# Design review: a nanobody against a CENP-V/GFA domain-containing protein

The site on this CENP-V/GFA domain-containing protein from Chaetothyriales mixes exposed nonpolar side chains with charged residues and loop backbone. A nanobody had to cover the greasy parts without depriving the polar ones of partners. Nothing was assayed: all structures and effects on binding were predicted by a model.

Target: MPSGSCFCGNIKVEYTGDPAMTALCHCADCRKISGGLYSYNIVVPSSNFTVSDGTPKEISKTADSGKTIINGFCPECGTTLYRYGDSFGGKDGMRIIKAGILDDVGVINSNKPGVELFAPERVKWVASVDGAAQKEAM

Starting nanobody: QVQLQESGGGLVQAGGSLRLSCAASGSTFNFDFVGWYRQAPGKQRELVAVIFNGQTNYADSVKGRFTISRDNAKNTVYLQMDSLRPEDTAVYYCNADDPNGNAAEYWGQGTQVTVSS

In silico complex, binder last:
Amino acid sequence: MPSGSCFCGNIKVEYTGDPAMTALCHCADCRKISGGLYSYNIVVPSSNFTVSDGTPKEISKTADSGKTIINGFCPECGTTLYRYGDSFGGKDGMRIIKAGILDDVGVINSNKPGVELFAPERVKWVASVDGAAQKEAM
Amino acid sequence: QVQLQESGGGLVQAGGSLRLSCAASGSTFNFDFVGWYRQAPGKQRELVAVIFNGQTNYADSVKGRFTISRDNAKNTVYLQMDSLRPEDTAVYYCNADDPNGNAAEYWGQGTQVTVSS
Repeated sequence: MPSGSCFCGNIKVEYTGDPAMTALCHCADCRKISGGLYSYNIVVPSSNFTVSDGTPKEISKTADSGKTIINGFCPECGTTLYRYGDSFGGKDGMRIIKAGILDDVGVINSNKPGVELFAPERVKWVASVDGAAQKEAM
Repeated sequence: QVQLQESGGGLVQAGGSLRLSCAASGSTFNFDFVGWYRQAPGKQRELVAVIFNGQTNYADSVKGRFTISRDNAKNTVYLQMDSLRPEDTAVYYCNADDPNGNAAEYWGQGTQVTVSS
């Protein structure tokens, strides 16, 4: 059962089952949320996702498209752990895990991104992932 | 706006099977995300089966027992439920993102599934 935690360890999450999607997202929001050049995402049904310890804080944003985005993060250390929003069935639908927080790098190595979202916004000196579908948006 | 109507629920003994249907009506409809959800008394609604990104995915609690499928010619989504257990007793709902990709705010009445021990 894959698990992960925030930087300070106060919040822990777990998921079960196979990912429905594995993705890099190159949009500006993902760069700002991660503090990196993209986000790495594992998407699962919310019923397969659990906050197993601690209490994340949630913050919403309205994207330029008019869609609501909610990020769950650790209020003590700031780590973003998951996202949901108006897409992918909303709060009761899919959970988008910021999968760089997973503790076992073997899980990350076994879940190479199948798709790159917002591929035209990829930072120019970052190579694409071989074999991944290249999408203009989500 | 697309409207979804669930049917096929009922009373069944543990180990039995049911097939739920979700008929869509309204304008031309493209299901980029469609899911079956359930809500038992006193519990939160949970997603149990989904068609997403061209593929099926399942809650761990139903994987191997439930199968979601779609018949585009009939504009209908199905949930085949096999090896039913008493803990599967719930009202079952289907829901889909609207054509713009937003989670729909409208939920129908659902269809009751009761599994007797």

Numbering is sequential along each chain, not an antibody scheme. Each mutant was built on and compared with the incumbent, the best design up to then.

## CDR2 and its neighbours

Mutant 1 combined F33G and N57V. In CDR1, Phe33 had rested against target Phe88, Gly89 and Met94; in CDR2, Asn57 had hydrogen-bonded to the target's Asp18 backbone and touched Ala20 and Pro45. Following these edits, the complex showed severely impaired predicted binding. No reliable pose emerged. Losing the ring probably uncovered a nonpolar patch, though valine may have contributed.

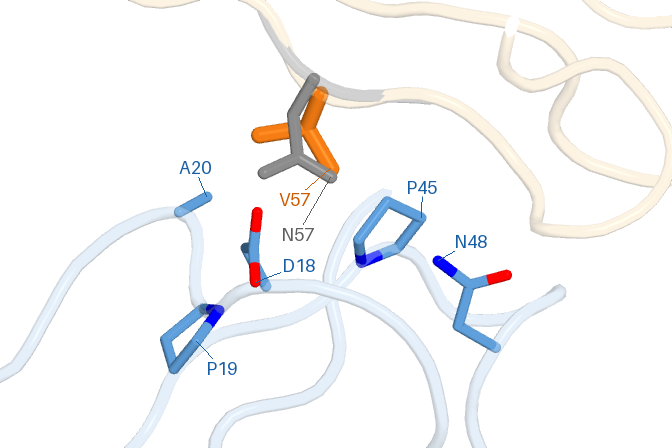
N57V, laid onto the earlier pose near target Asp18, Ala20 and Pro45, with the old side chain gray, the new one orange and target residues blue. These views use one predicted model apiece and draw its polar contacts as dashes; the discussion ignores those that don't recur across predictions.

Mutant 2 carried N53I, A59Q and N102D. Asn53 had touched target Met21, Ala59 had grazed Ser47 and Asn48, and Asn102 in CDR3 had met Asp86. Calculations indicated that the edits disfavored complex formation. Ile53 additionally reached target Leu117 and Met138, Gln59 had no lasting partner, and Asp102 skimmed Ser65 and Lys67. Lost framework contacts, including binder Arg45's salt bridge to target Asp92, may have outweighed the added packing.

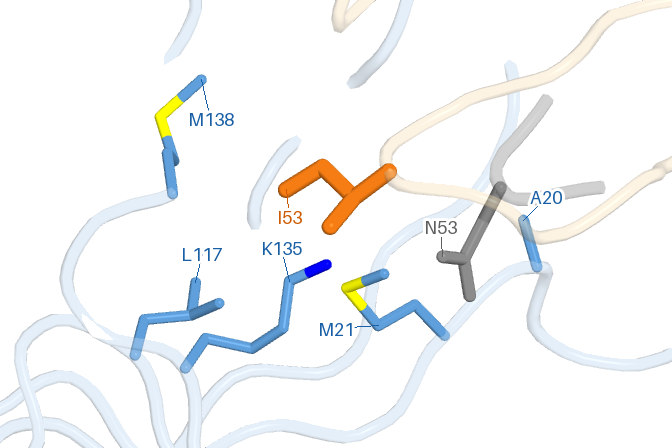
N53I beside target Met21, Leu117 and Met138.

Mutant 3 paired F52L with N102E. Phe52 had covered target Ala20, Met21, Val43, Phe88 and Met94, while Asn102 had met Asp86. Binding rose, per the model, making this the incumbent. Leu52 kept only Met21 and Phe88, and Glu102 brushed Ser65 and Lys67. Binder Asp97 gained a salt bridge to target Lys67, and binder Leu47 a backbone hydrogen bond to target Asp92. The smaller side chain may have eased seating, but neither edit was isolated.

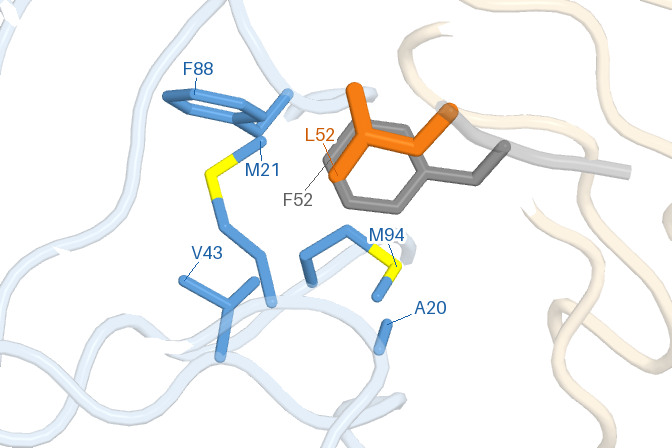
F52L among target Ala20, Met21, Val43, Phe88 and Met94.

Mutant 4 introduced N57A, A104P and E105D. Asn57 had bonded to the target's Asp18 backbone, Ala104 had no regular partner, and Glu105 had sat near the like-charged target Asp86. In the model, these edits made the binder stickier, and it became the incumbent. Ala57 retained target Ala20 and Pro45, binder Leu52 gained Ala20, and Pro104 and Asp105 made no sustained contact. Reduced repulsion, a stiffer CDR3 or a closer CDR2 fit could each have helped.

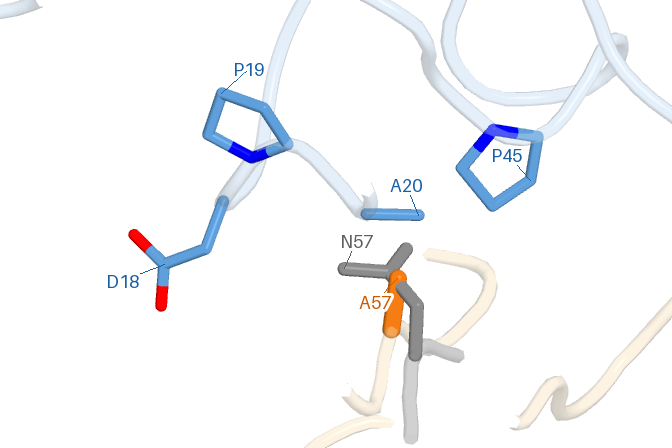
N57A beside target Asp18, Ala20 and Pro45.

## CDR3 at target Lys67

Mutant 5 combined F33Y, D97Y and P99K. Phe33 had touched target Phe88 and Met94, Asp97 had paired with Lys67, and Pro99 had lain against Phe88 and Met138, bonding through its backbone to Ser87. The target was expected to be bound worse than by the incumbent. Tyr33 kept only Phe88, Tyr97 leaned on Ser87, and Lys99 found no partner. Binder Asp105 took over Lys67, which apparently did not offset the thinner nonpolar cover.

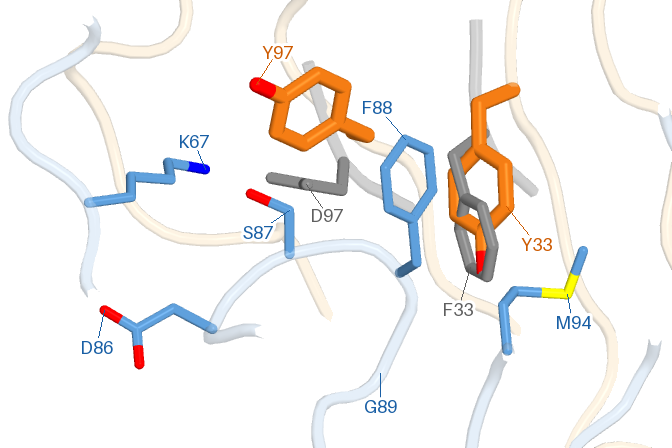
F33Y and D97Y near target Lys67, Ser87, Phe88 and Met94.

Mutant 6 carried D97P, D98G and G101K. All three old residues had held target Lys67, Asp97 by charge and Asp98 and Gly101 through their backbones. Predicted binding was badly impaired. Pro97 only grazed target Ser87, Gly98 scarcely reached Lys67, and Lys101's backbone bonded to Ser65. Removing two acids and adding a base near a lysine, while changing backbone flexibility, likely disrupted the loop's grip.

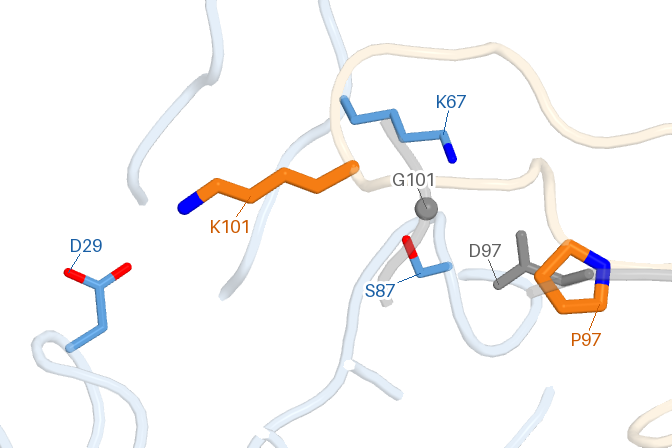
G101K and D97P near target Asp29, Lys67 and Ser87, with the old binder laid onto the new pose.

## The patch around target Met21 and Phe88

Mutant 7 paired D32T with L52D. Asp32 in CDR1 had formed a salt bridge with target Lys135, and Leu52 had nestled against Ala20, Met21 and Phe88. Calculations indicated that the pair strongly disfavored complex formation. Thr32 bonded to the target's Met138 backbone, while Asp52 made only glancing contact with Met21 and Lys135. A carboxylate is costly to strip of water, so it probably suited this greasy patch poorly.

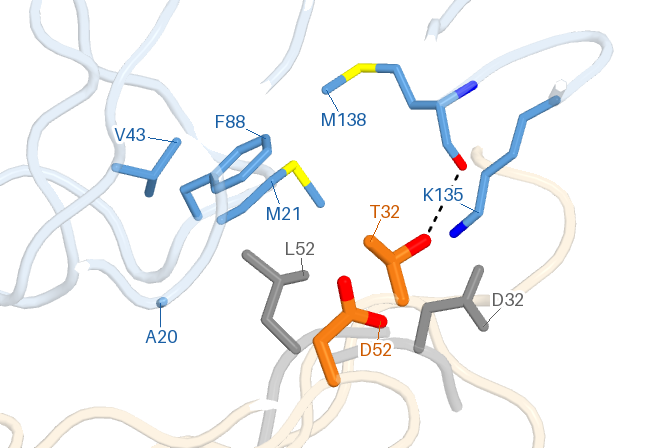
L52D and D32T near target Met21, Phe88, Lys135 and Met138.

Mutant 8 combined L52D, A57P and E102A. Leu52 had occupied that same patch, Ala57 had touched target Ala20 and Pro45, and Glu102 had met Ser65. Binding dropped steeply, per the model. No dependable pose was found. Aspartate at 52 was again suspect, although proline could also have distorted CDR2.

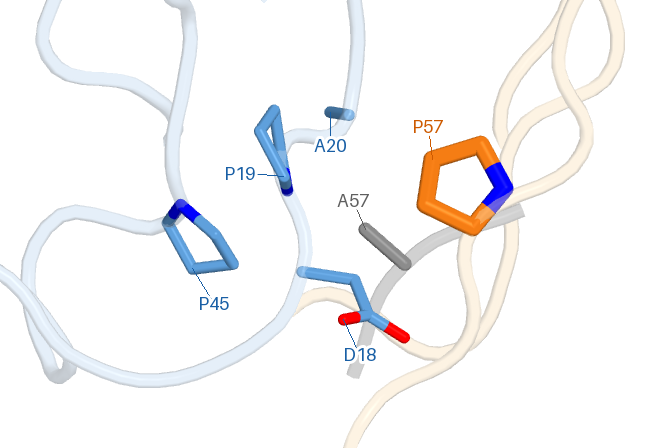
A57P near target Asp18, Pro19, Ala20 and Pro45.

Mutant 9 carried L52Y and Q55M. Leu52 had contacted target Ala20, Met21 and Phe88, while Gln55 had skimmed Ala20. In the model, the binder became far less sticky. Tyr52 kept Met21 and Phe88 but not Ala20, Met55 reached Met21, and binder Asn53 lost its hydrogen bond to target Lys135. The ring may have been too bulky, though these modest contact changes hardly explained so large a fall.

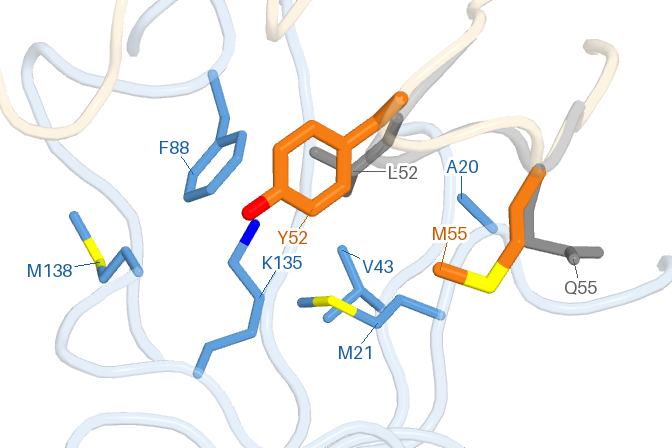
L52Y and Q55M near target Ala20, Met21, Phe88 and Lys135.

Mutant 10 paired L52I with P99M. Both old residues had touched target Phe88, with Leu52 also on Ala20 and Met21, and Pro99 on Met138 and Ser87. The target was predicted to be bound worse than by the incumbent. Ile52 kept leucine's partners, but Met99 lost the Ser87 backbone bond, and binder Asp98 and Asn100 released target Lys67 and Met138, respectively. Proline may have been holding CDR3 in shape.

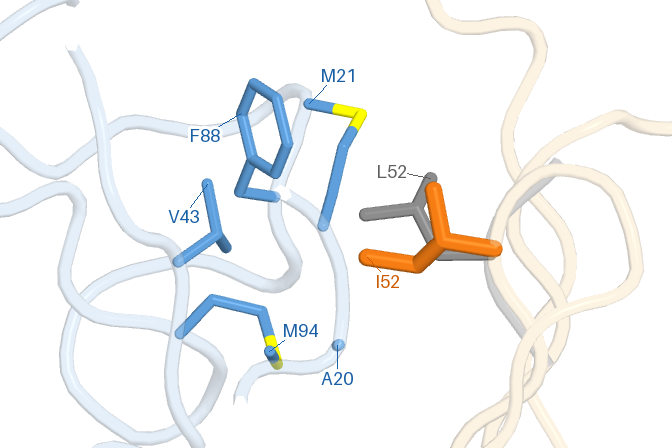
L52I among target Ala20, Met21 and Phe88.

## The target's C-terminus and Met94

Mutant 11 combined Y58R and N100T. Tyr58's backbone had bonded to target Asn48; Asn100 had touched Ala137 and Met138 and bonded to the latter's backbone. The complex showed greatly impaired predicted binding. Arg58 preserved its bond, but Thr100 only rested against Met138. Threonine may have been too short to anchor the loop, though binder Lys63 also lost its salt bridge to target Asp18.

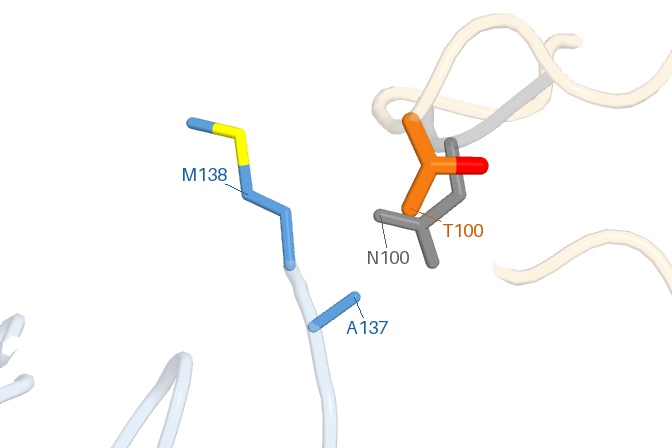
N100T beside target Ala137 and Met138.

Mutant 12 carried D32L, V50L and L52F. Asp32 had paired with target Lys135, Val50 had touched Met94, and Leu52 had covered Ala20, Met21 and Phe88. Calculations indicated that the edits heavily disfavored complex formation. The pose shifted: Leu32 had no partner, Leu50 reached Phe88 as well as Met94, and Phe52 lost Phe88. Binder Leu47's backbone bond to target Asp92 also disappeared. Enlarging two neighbouring side chains probably crowded the core just as a salt bridge was removed.

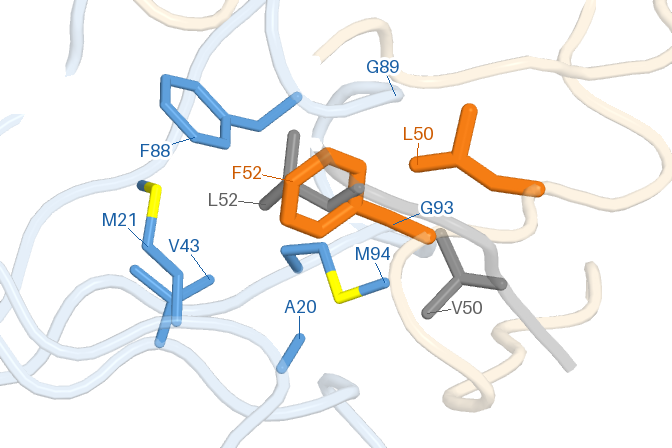
L52F and V50L near target Ala20, Met21, Phe88 and Met94.

Mutant 13 paired V50I with N53Y. Val50 had touched target Met94, and Asn53 had hydrogen-bonded to Lys135. Binding dropped, per the model. Ile50 kept Met94, while Tyr53 spread over Met21, Lys135 and Met138 and bonded to the Met138 backbone. Binder Asp32 lost its salt bridge to Lys135, suggesting that added surface did not repay the loss of that lysine's polar partners.

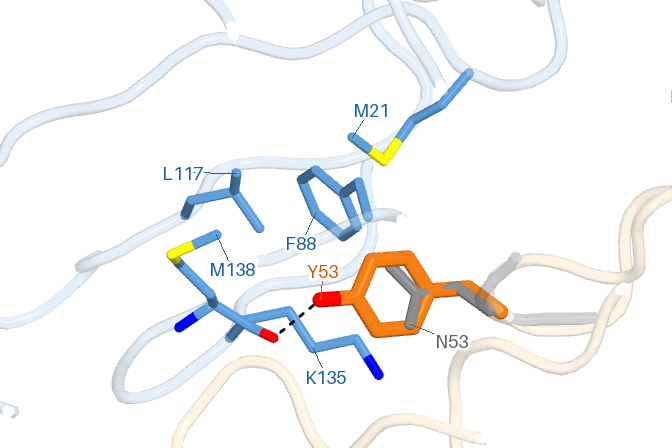
N53Y beside target Met21, Lys135 and Met138.

## Binder position 97 and the target's Asp86–Phe88 loop

Mutant 14 combined T56R and D97N. Thr56 had brushed target Pro19, and Asp97 had paired with Lys67. In the model, the binder was about as sticky as before, and the incumbent stayed. Arg56 made no lasting contact. Asn97 hydrogen-bonded to Lys67 and the backbone of target Asp86 and Ser87, plausibly compensating for the missing charge.

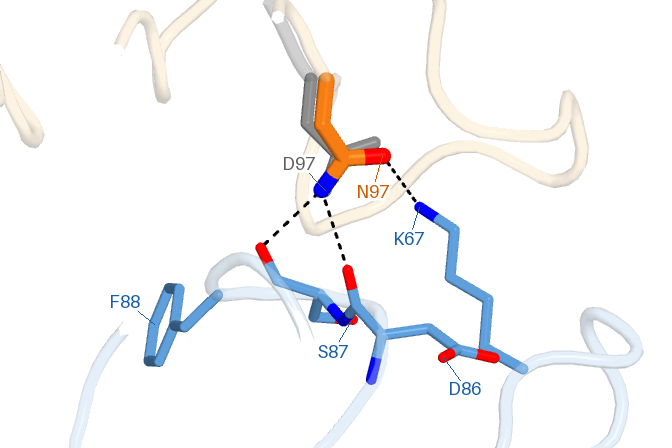
D97N among target Lys67, Asp86 and Ser87.

Mutant 15 carried D97Q and G101D. Asp97's side chain and Gly101's backbone had both held target Lys67. The target was expected to be bound about as well as by the incumbent, which was retained. Gln97 bonded to Lys67 and the target's Asp86 backbone, and Asp101 kept the backbone bond. Again, an amide seemed an adequate substitute for the acid.

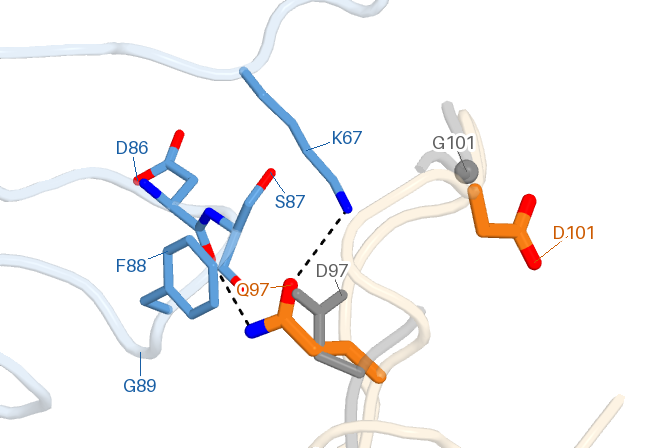
D97Q and G101D near target Lys67, Asp86 and Ser87.

Mutant 16 paired D97L with N100F. Asp97 had bridged to target Lys67, and Asn100 had touched Ala137 and bonded to the Met138 backbone. Predicted binding was sharply impaired. Leu97 turned to target Phe88 and Met94, Phe100 lay against Leu117 and Met138, and binder Leu52 lost Phe88. Trading two polar anchors for nonpolar bulk likely unseated the core.

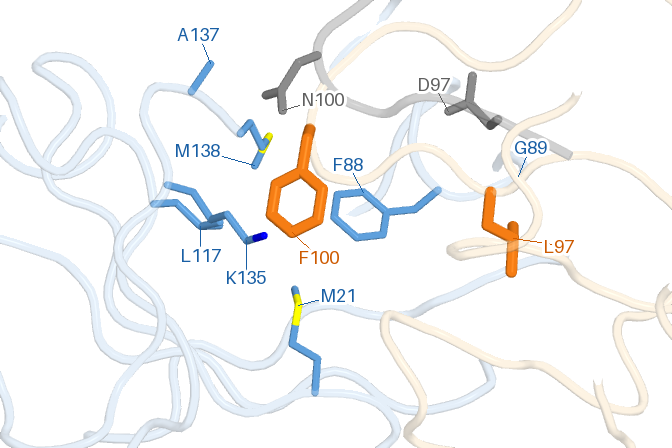
N100F and D97L near target Phe88, Leu117 and Met138, with the old binder laid onto the new pose.

## What the target wants

The best design was mutant 4, carrying F52L, N57A, N102E, A104P and E105D. It was predicted to bind far better than the start, with a confidently modelled interface.

Final nanobody: QVQLQESGGGLVQAGGSLRLSCAASGSTFNFDFVGWYRQAPGKQRELVAVILNGQTAYADSVKGRFTISRDNAKNTVYLQMDSLRPEDTAVYYCNADDPNGEAPDYWGQGTQVTVSS

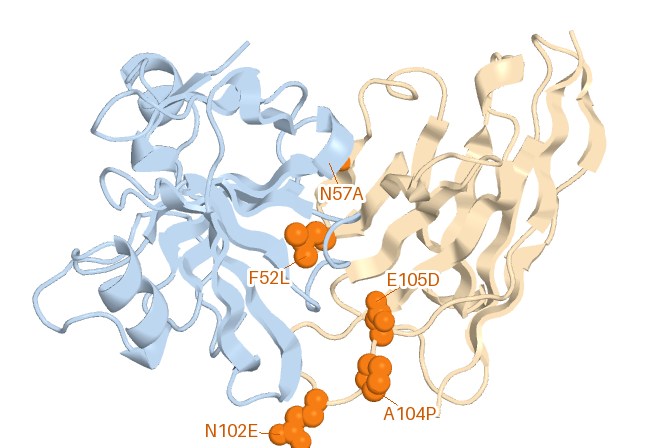
The whole final complex, with the target pale blue, the binder pale orange and side chains that differ from the start as orange spheres.

Because edits always came in groups, single-position preferences remain inferences. The predictions favored a closely fitted nonpolar core: binder Phe33, Val50 and Leu52 over target Ala20, Met21, Phe88 and Met94, a small Ala57 against target Ala20 and Pro45, and Pro99 against target Phe88 and Met138.

Around that core, they favored polar partners: binder Asp32 and Asn53 for target Lys135, Asn100 for the target's Met138 backbone, and an acid or amide at 97 for target Lys67, supported by the CDR3 backbone. Binder Leu47, Tyr58, Asp60 and Lys63 completed the rim along target Asp92, Asn48, Thr16 and Asp18.

They disfavored designs with charge or extra bulk in the core, replacements for Phe33 or Pro99, or nonpolar side chains in place of the polar anchors, even when those side chains touched more of the target.